Scientist: The target is a DUF1844 domain-containing protein from a Planctomycetota bacterium, possibly just one domain: MACILPTLLHRASKGVIMSDASSALPEANFLTFCSGLCTQALMQLGEVPFPDSGQRQENLPFARYTIDILCILREKTQGNLTQEERSYLDAAIEDLQTRMAQKQS

The starting nanobody, numbered sequentially like the target, is: QVQLVESGGGLVQAGGSLRLSCAASGFLIALQNMHWYRQAPGKEREWVAAIILFSGSTHYADSVKGRFTISRDNAKNTVYLQMNSLKPEDTAVYYCNVEFGLVSGGTLNYWGQGTQVTVSS

Here is the predicted structure of the unmutated complex.
Amino acid sequence: MACILPTLLHRASKGVIMSDASSALPEANFLTFCSGLCTQALMQLGEVPFPDSGQRQENLPFARYTIDILCILREKTQGNLTQEERSYLDAAIEDLQTRMAQKQS
Amino acid sequence: QVQLVESGGGLVQAGGSLRLSCAASGFLIALQNMHWYRQAPGKEREWVAAIILFSGSTHYADSVKGRFTISRDNAKNTVYLQMNSLKPEDTAVYYCNVEFGLVSGGTLNYWGQGTQVTVSS
Repeated sequence: MACILPTLLHRASKGVIMSDASSALPEANFLTFCSGLCTQALMQLGEVPFPDSGQRQENLPFARYTIDILCILREKTQGNLTQEERSYLDAAIEDLQTRMAQKQS
Repeated sequence: QVQLVESGGGLVQAGGSLRLSCAASGFLIALQNMHWYRQAPGKEREWVAAIILFSGSTHYADSVKGRFTISRDNAKNTVYLQMNSLKPEDTAVYYCNVEFGLVSGGTLNYWGQGTQVTVSS
């Protein structure tokens, strides 16, 4: 899983700061791509700060769009995913849909 | 909101053991790479261990291999570091870290406040 390259951040960091982008890129694969979309949805749900501003900003219509894309990917790849890939996508979508429902209530 | 809260640090005799916990909220730990780092006074923060998104495979710095074990409890959304055969050089503030991948290929990293581990000789 090349997307798991150890990120050895030698710079001092605290729990309230945005971290730097990695100096090494992970291998492009389906899991890395899906995890990136999951991050995008979490940012749009206000859970993860946007890297440019360092601020949390909810944009629920955009979050819904990103979650719908993940659902479309799951449908379009049906029967063509490894068990790991399918299970990741299922878990990610379920988590994001739960968070979306909580924001809308 | 992404949050990491470490606990379980303390004072322990050399040769002793401690288990650190990192309680996470705002994301599922199974879906992200999770790390432990540590920082001794006057030194740079150094990487200690990682547990990899979904698969749960583990990786360790050479200085702790065979003595430390990273693990996770997905139901509690908590990451652990079991530290055995502790040495005075393990004295440091230990930080939990979550690594989020971006579609661009970059990463975002978030840190807890840290928990102090002191190993007396």

How does it sit?

Colleague: The structures and binding changes here are all computed, not measured. The binder's CDR1 and CDR2 lie against the target helix bearing E84, Y88 and D95. CDR3 covers the helical stretch from F33 to T39 and reaches the loop from V48 to P51.

Scientist: What does L53F/F100I do to the binder?

Colleague: It makes a far poorer predicted binder. L53 in CDR2 rests on target Y88, and F100 in CDR3 on target T39 and V48. The variant has no reliable pose, so neither substitution can be singled out.

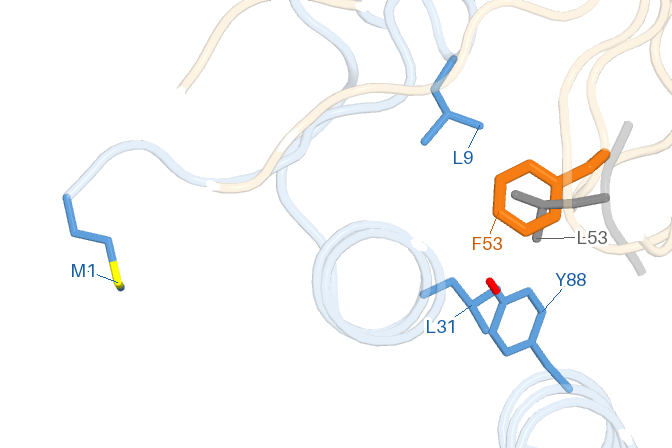
L53F near target L31 and Y88, with the old side chain gray, the new one orange and target residues blue. Only one of the repeated predictions is pictured each time, with dashes for its possible hydrogen bonds; a bond that most other predictions lack is treated as absent in the text.

Scientist: And F100Q alone?

Colleague: Also a far poorer predicted binder, with no dependable placement. Polar glutamine probably cannot replace the ring's nonpolar contact with target T39 and V48.

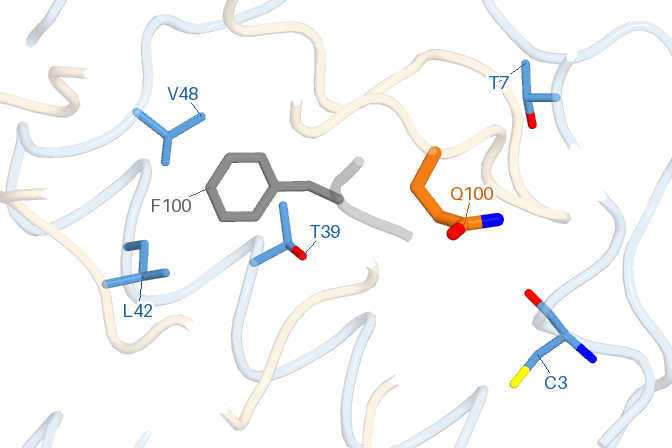
F100Q laid onto the earlier pose, near target T39, L42 and V48.

Scientist: What about G101N, next door?

Colleague: That is a better predicted binder and becomes the incumbent. Asparagine keeps glycine's backbone hydrogen bond to target T39, while its small polar side chain bonds to S35 and fits against T32 and S35, which plausibly explains the gain. The pose shifts, and the backbone of binder G26 bonds to target R99.

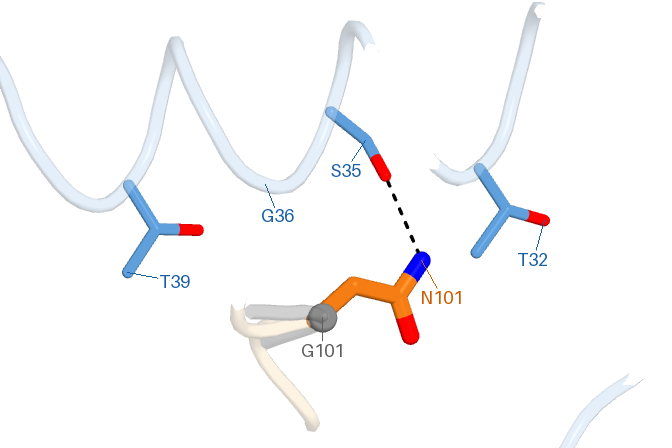
G101N with target T32, S35 and T39.

Scientist: How does A30F/S57R fare on top of that?

Colleague: The pair gives a better predicted binder and is carried forward. Neither original residue has a steady contact. Now F30 in CDR1 grazes target A91, and positively charged R57 in CDR2 forms a salt bridge with target E84. In the shifted pose, binder S55 also hydrogen-bonds to E84. Either substitution could be responsible.

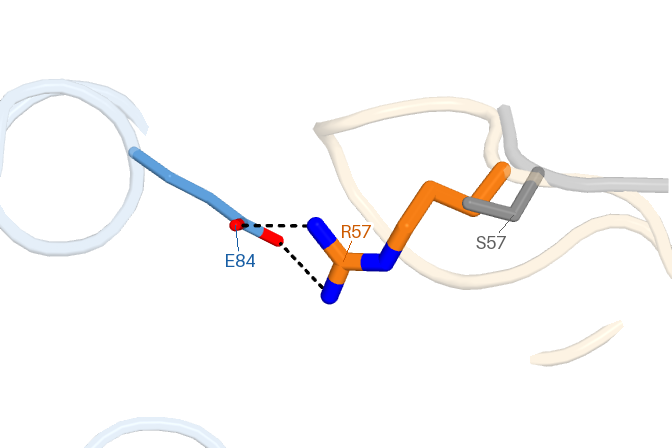
S57R with target E84.

Scientist: What happens with L28T?

Colleague: It is an equally good predicted binder, more or less, so the incumbent stays. Leucine in CDR1 leans on target D95, whereas threonine hydrogen-bonds to D95 and R99. Those bonds may only repay the lost packing and the cost of displacing water.

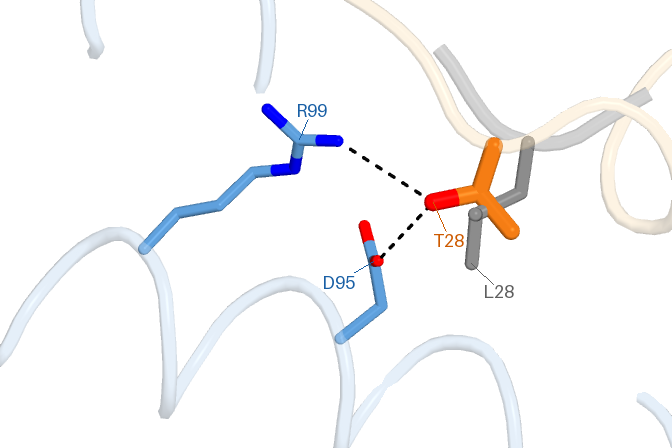
L28T with target D95 and R99.

Scientist: And L28T/F54G/V103L/T107S?

Colleague: This round yields a better predicted binder, the new incumbent. T28 bonds to target D95. G54 gives up phenylalanine's packing on target S87, Y88 and A91, only brushing Y88. L103 covers target F33, G36 and L37 as valine does, and position 107 has no steady contact either way.

The pose shifts: binder F30 settles onto Y88 and A91, and framework Y37 bonds to the backbone of target H10. Binder S55 and Y110 lose hydrogen bonds, and N101 leaves target T32. Removing one ring may make room for another, but no substitution can take the credit alone.

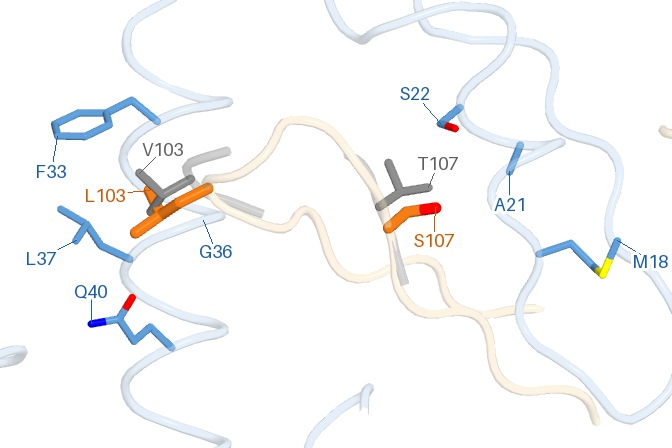
V103L/T107S near target F33, G36 and L37.

Scientist: What does F100N do?

Colleague: The result is a far poorer predicted binder with no trustworthy pose. F100 now sits against target T39, L42 and V48, and a short amide presumably leaves that largely hydrophobic patch uncovered.

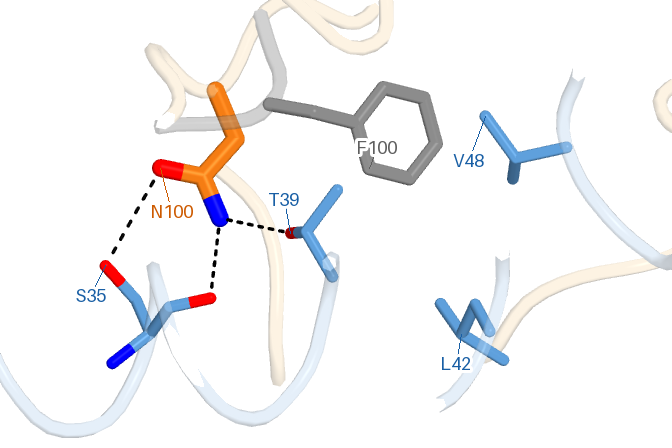
F100N with target T39, L42 and V48.

Scientist: And L102F, also in CDR3?

Colleague: A poorer predicted binder. Leucine only skims target G36, T39 and M43, while phenylalanine presses on T39, M43 and P51. But the pose moves and binder Y37 loses its bond to target H10, so the extra bulk may cost contact elsewhere.

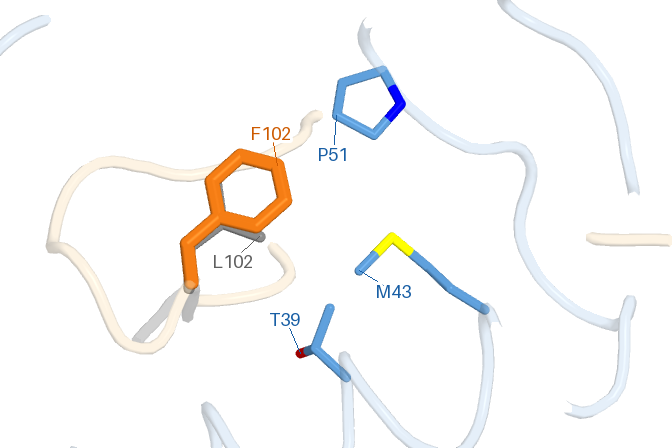
L102F with target T39, M43 and P51.

Scientist: How about F30A/Q32H/N101L/L103A?

Colleague: Together they make a poorer predicted binder. A30 loses the ring's packing on target Y88 and A91. L101 meets target T32 and keeps the backbone bond to T39, but its side chain cannot bond to S35. A103 reaches only target G36, while H32, like glutamine, lightly touches C38, T39 and L42. Several of these losses could contribute.

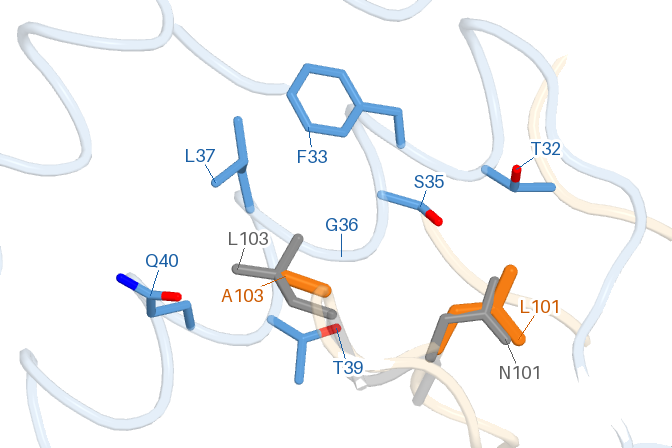
N101L/L103A with target T32, F33, S35, G36 and L37.

Scientist: What about S55L in CDR2?

Colleague: It is neither a better nor a poorer predicted binder, and is not kept. Both residues lie against target E84. Leucine adds a backbone hydrogen bond there, to no evident benefit.

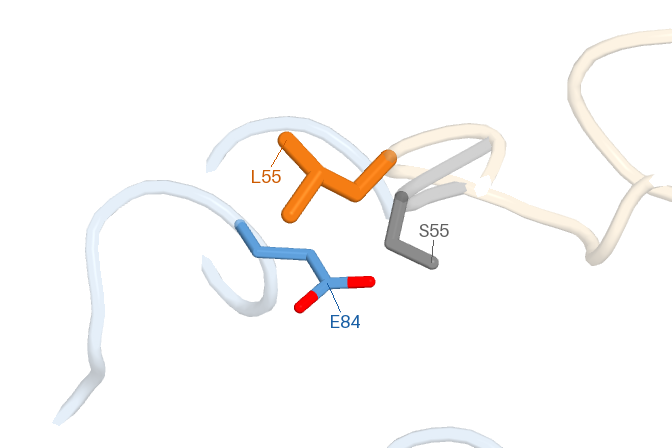
S55L with target E84.

Scientist: And L31I/H59D/N101D/L103V?

Colleague: That set is a far poorer predicted binder. Binder L31 lies across target Y88, A91, A92 and D95, and isoleucine loses A91. D101 keeps the bonds to target S35 and T39 and adds a salt bridge to R11. D59 newly grazes target H10, and V103 keeps leucine's partners. Binder F30 slips off Y88, but the contacts hardly explain so large a drop.

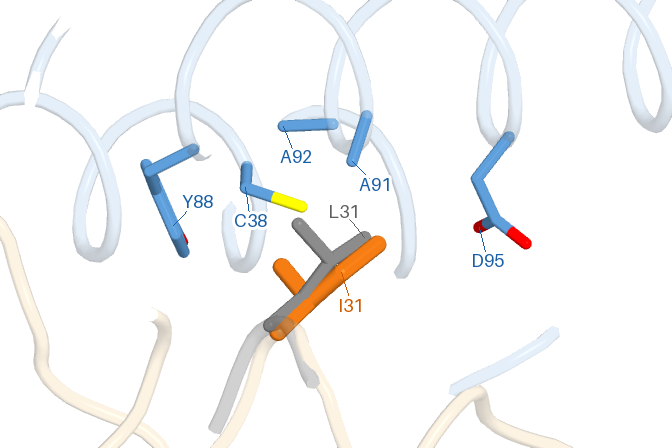
L31I with target Y88, A91, A92 and D95.

Scientist: What comes of S55A/F100M/L102I/L103I?

Colleague: A poorer predicted binder comes out. M100 keeps target T39 and V48 but loses L42, I103 loses F33, and I102 no longer brushes M43. A55 stays on target E84, adding a backbone bond. The binder's N-terminus gains bonds to target E47, which apparently cannot offset the thinner hydrophobic cover.

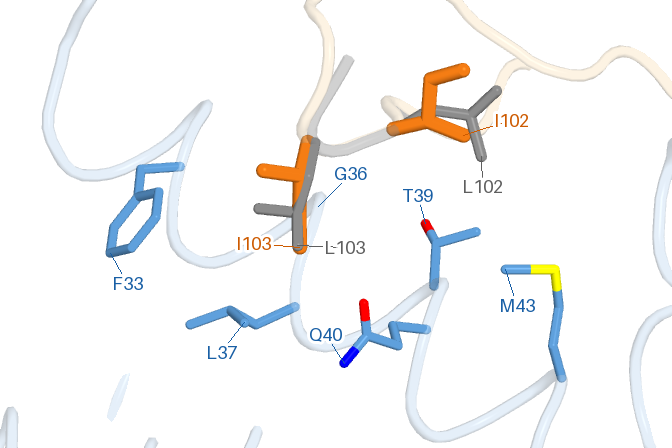
L102I/L103I with target F33, G36, L37, T39 and M43.

Scientist: And L31I/I52L/S55M/G105V?

Colleague: This variant is a far poorer predicted binder. I31 trades target A91 for C38, and M55 adds a backbone bond to E84. L52 newly skims target L8, and V105 grazes S22 instead of L25 and P26. Binder L103 also loses target L37. Isoleucine's branch near the backbone may fit badly at 31, though this round cannot isolate that.

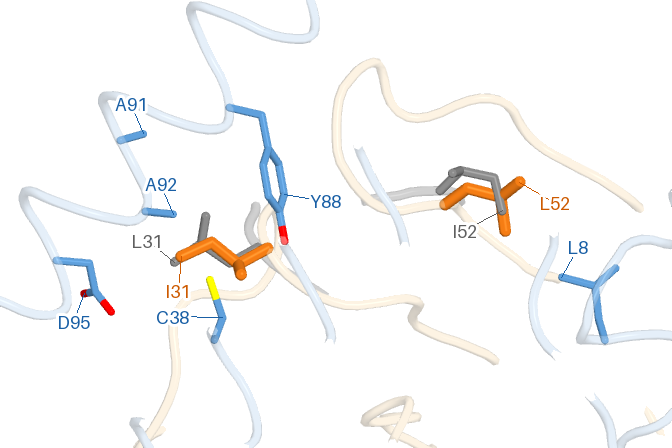
L31I/I52L with target L8, C38, Y88 and A91.

Scientist: How does L31Q/L53P/G54I/L103I do?

Colleague: It too is a far poorer predicted binder. Q31 bonds to the backbone of target A92 but abandons Y88, A91 and D95. P53 stays on Y88, and I54 gains packing on S87 and Y88, while binder F30 loses Y88 and I103 loses target F33. Disruption around Y88 is a plausible cause.

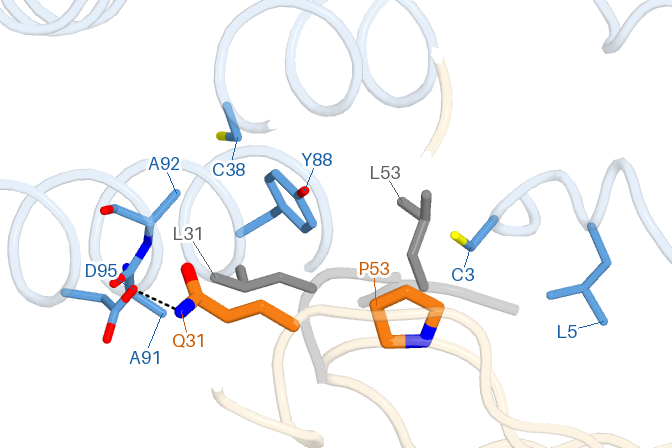
L31Q/L53P with target Y88, A91, A92 and D95.

Scientist: What about F30N/I52V/L103F/L108Y?

Colleague: Again, a far poorer predicted binder. N30 only brushes target Y88, losing the ring's packing there and on A91. F103 keeps target F33 and L37 but loses G36, and position 52 still has no steady contact. Y108 extends leucine's contact with target P51 to V48 and P49, seemingly too little compensation.

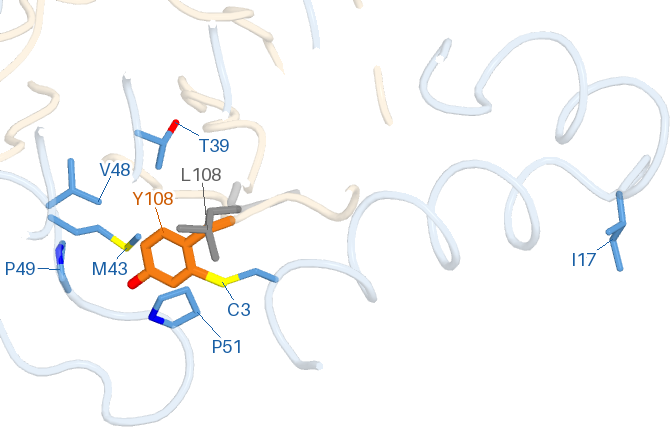
L108Y with target V48, P49 and P51.

Scientist: And L31Y/F100L?

Colleague: The pair is a far poorer predicted binder. Y31 keeps leucine's contacts and adds bonds to the backbone of target A91 and A92. L100, however, holds only target V48, losing T39 and L42, and binder Y110 comes off V48 and P49 as the pose shifts. The smaller residue at 100 is a likely suspect, but tyrosine's bulk may contribute.

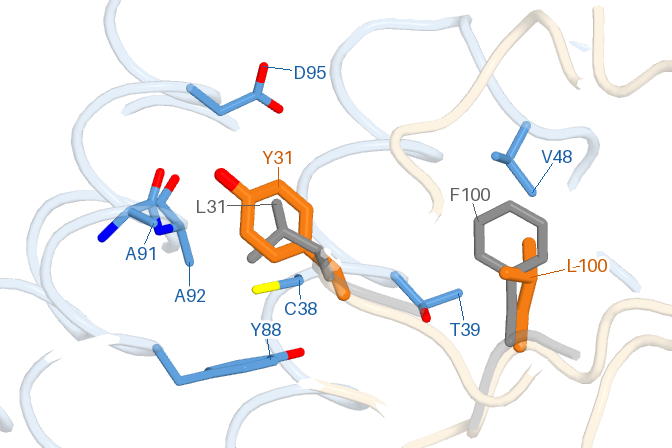
L31Y/F100L with target T39, V48, Y88, A91 and A92.

Scientist: Which design comes out best overall?

Colleague: The one carrying L28T/A30F/F54G/S57R/G101N/V103L/T107S. It is a far better predicted binder than the start, with a confidently modelled interface.

Its sequence is: QVQLVESGGGLVQAGGSLRLSCAASGFTIFLQNMHWYRQAPGKEREWVAAIILGSGRTHYADSVKGRFTISRDNAKNTVYLQMNSLKPEDTAVYYCNVEFNLLSGGSLNYWGQGTQVTVSS

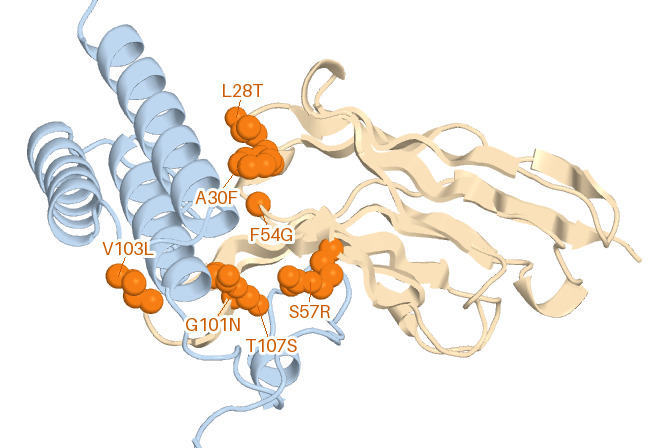
The final complex, with the target pale blue, the binder pale orange and side chains that differ from the start as orange spheres.

Scientist: So what does this target want from a binder?

Colleague: The predictions favor phenylalanine at binder position 100, against target T39, L42 and V48, and asparagine at 101, bonding to target S35. Those rest on single substitutions. With less certainty, they favor F30 and L31 as hydrophobic cover around target Y88 and A91, and L103 over target F33, G36 and L37. Binder L53 supports the Y88 patch, while L108 and Y110 cover the target loop from V48 to P51. Positions 28 and 55 accept either a small polar residue or leucine.

The predictions argue against polar amides at 100 and phenylalanine at 102. Replacing binder L31 also looks risky, though it only ever changes alongside other residues. Overall, they favor preserving the fit on both hydrophobic patches, since an added hydrogen bond or salt bridge does not reliably make a better predicted binder.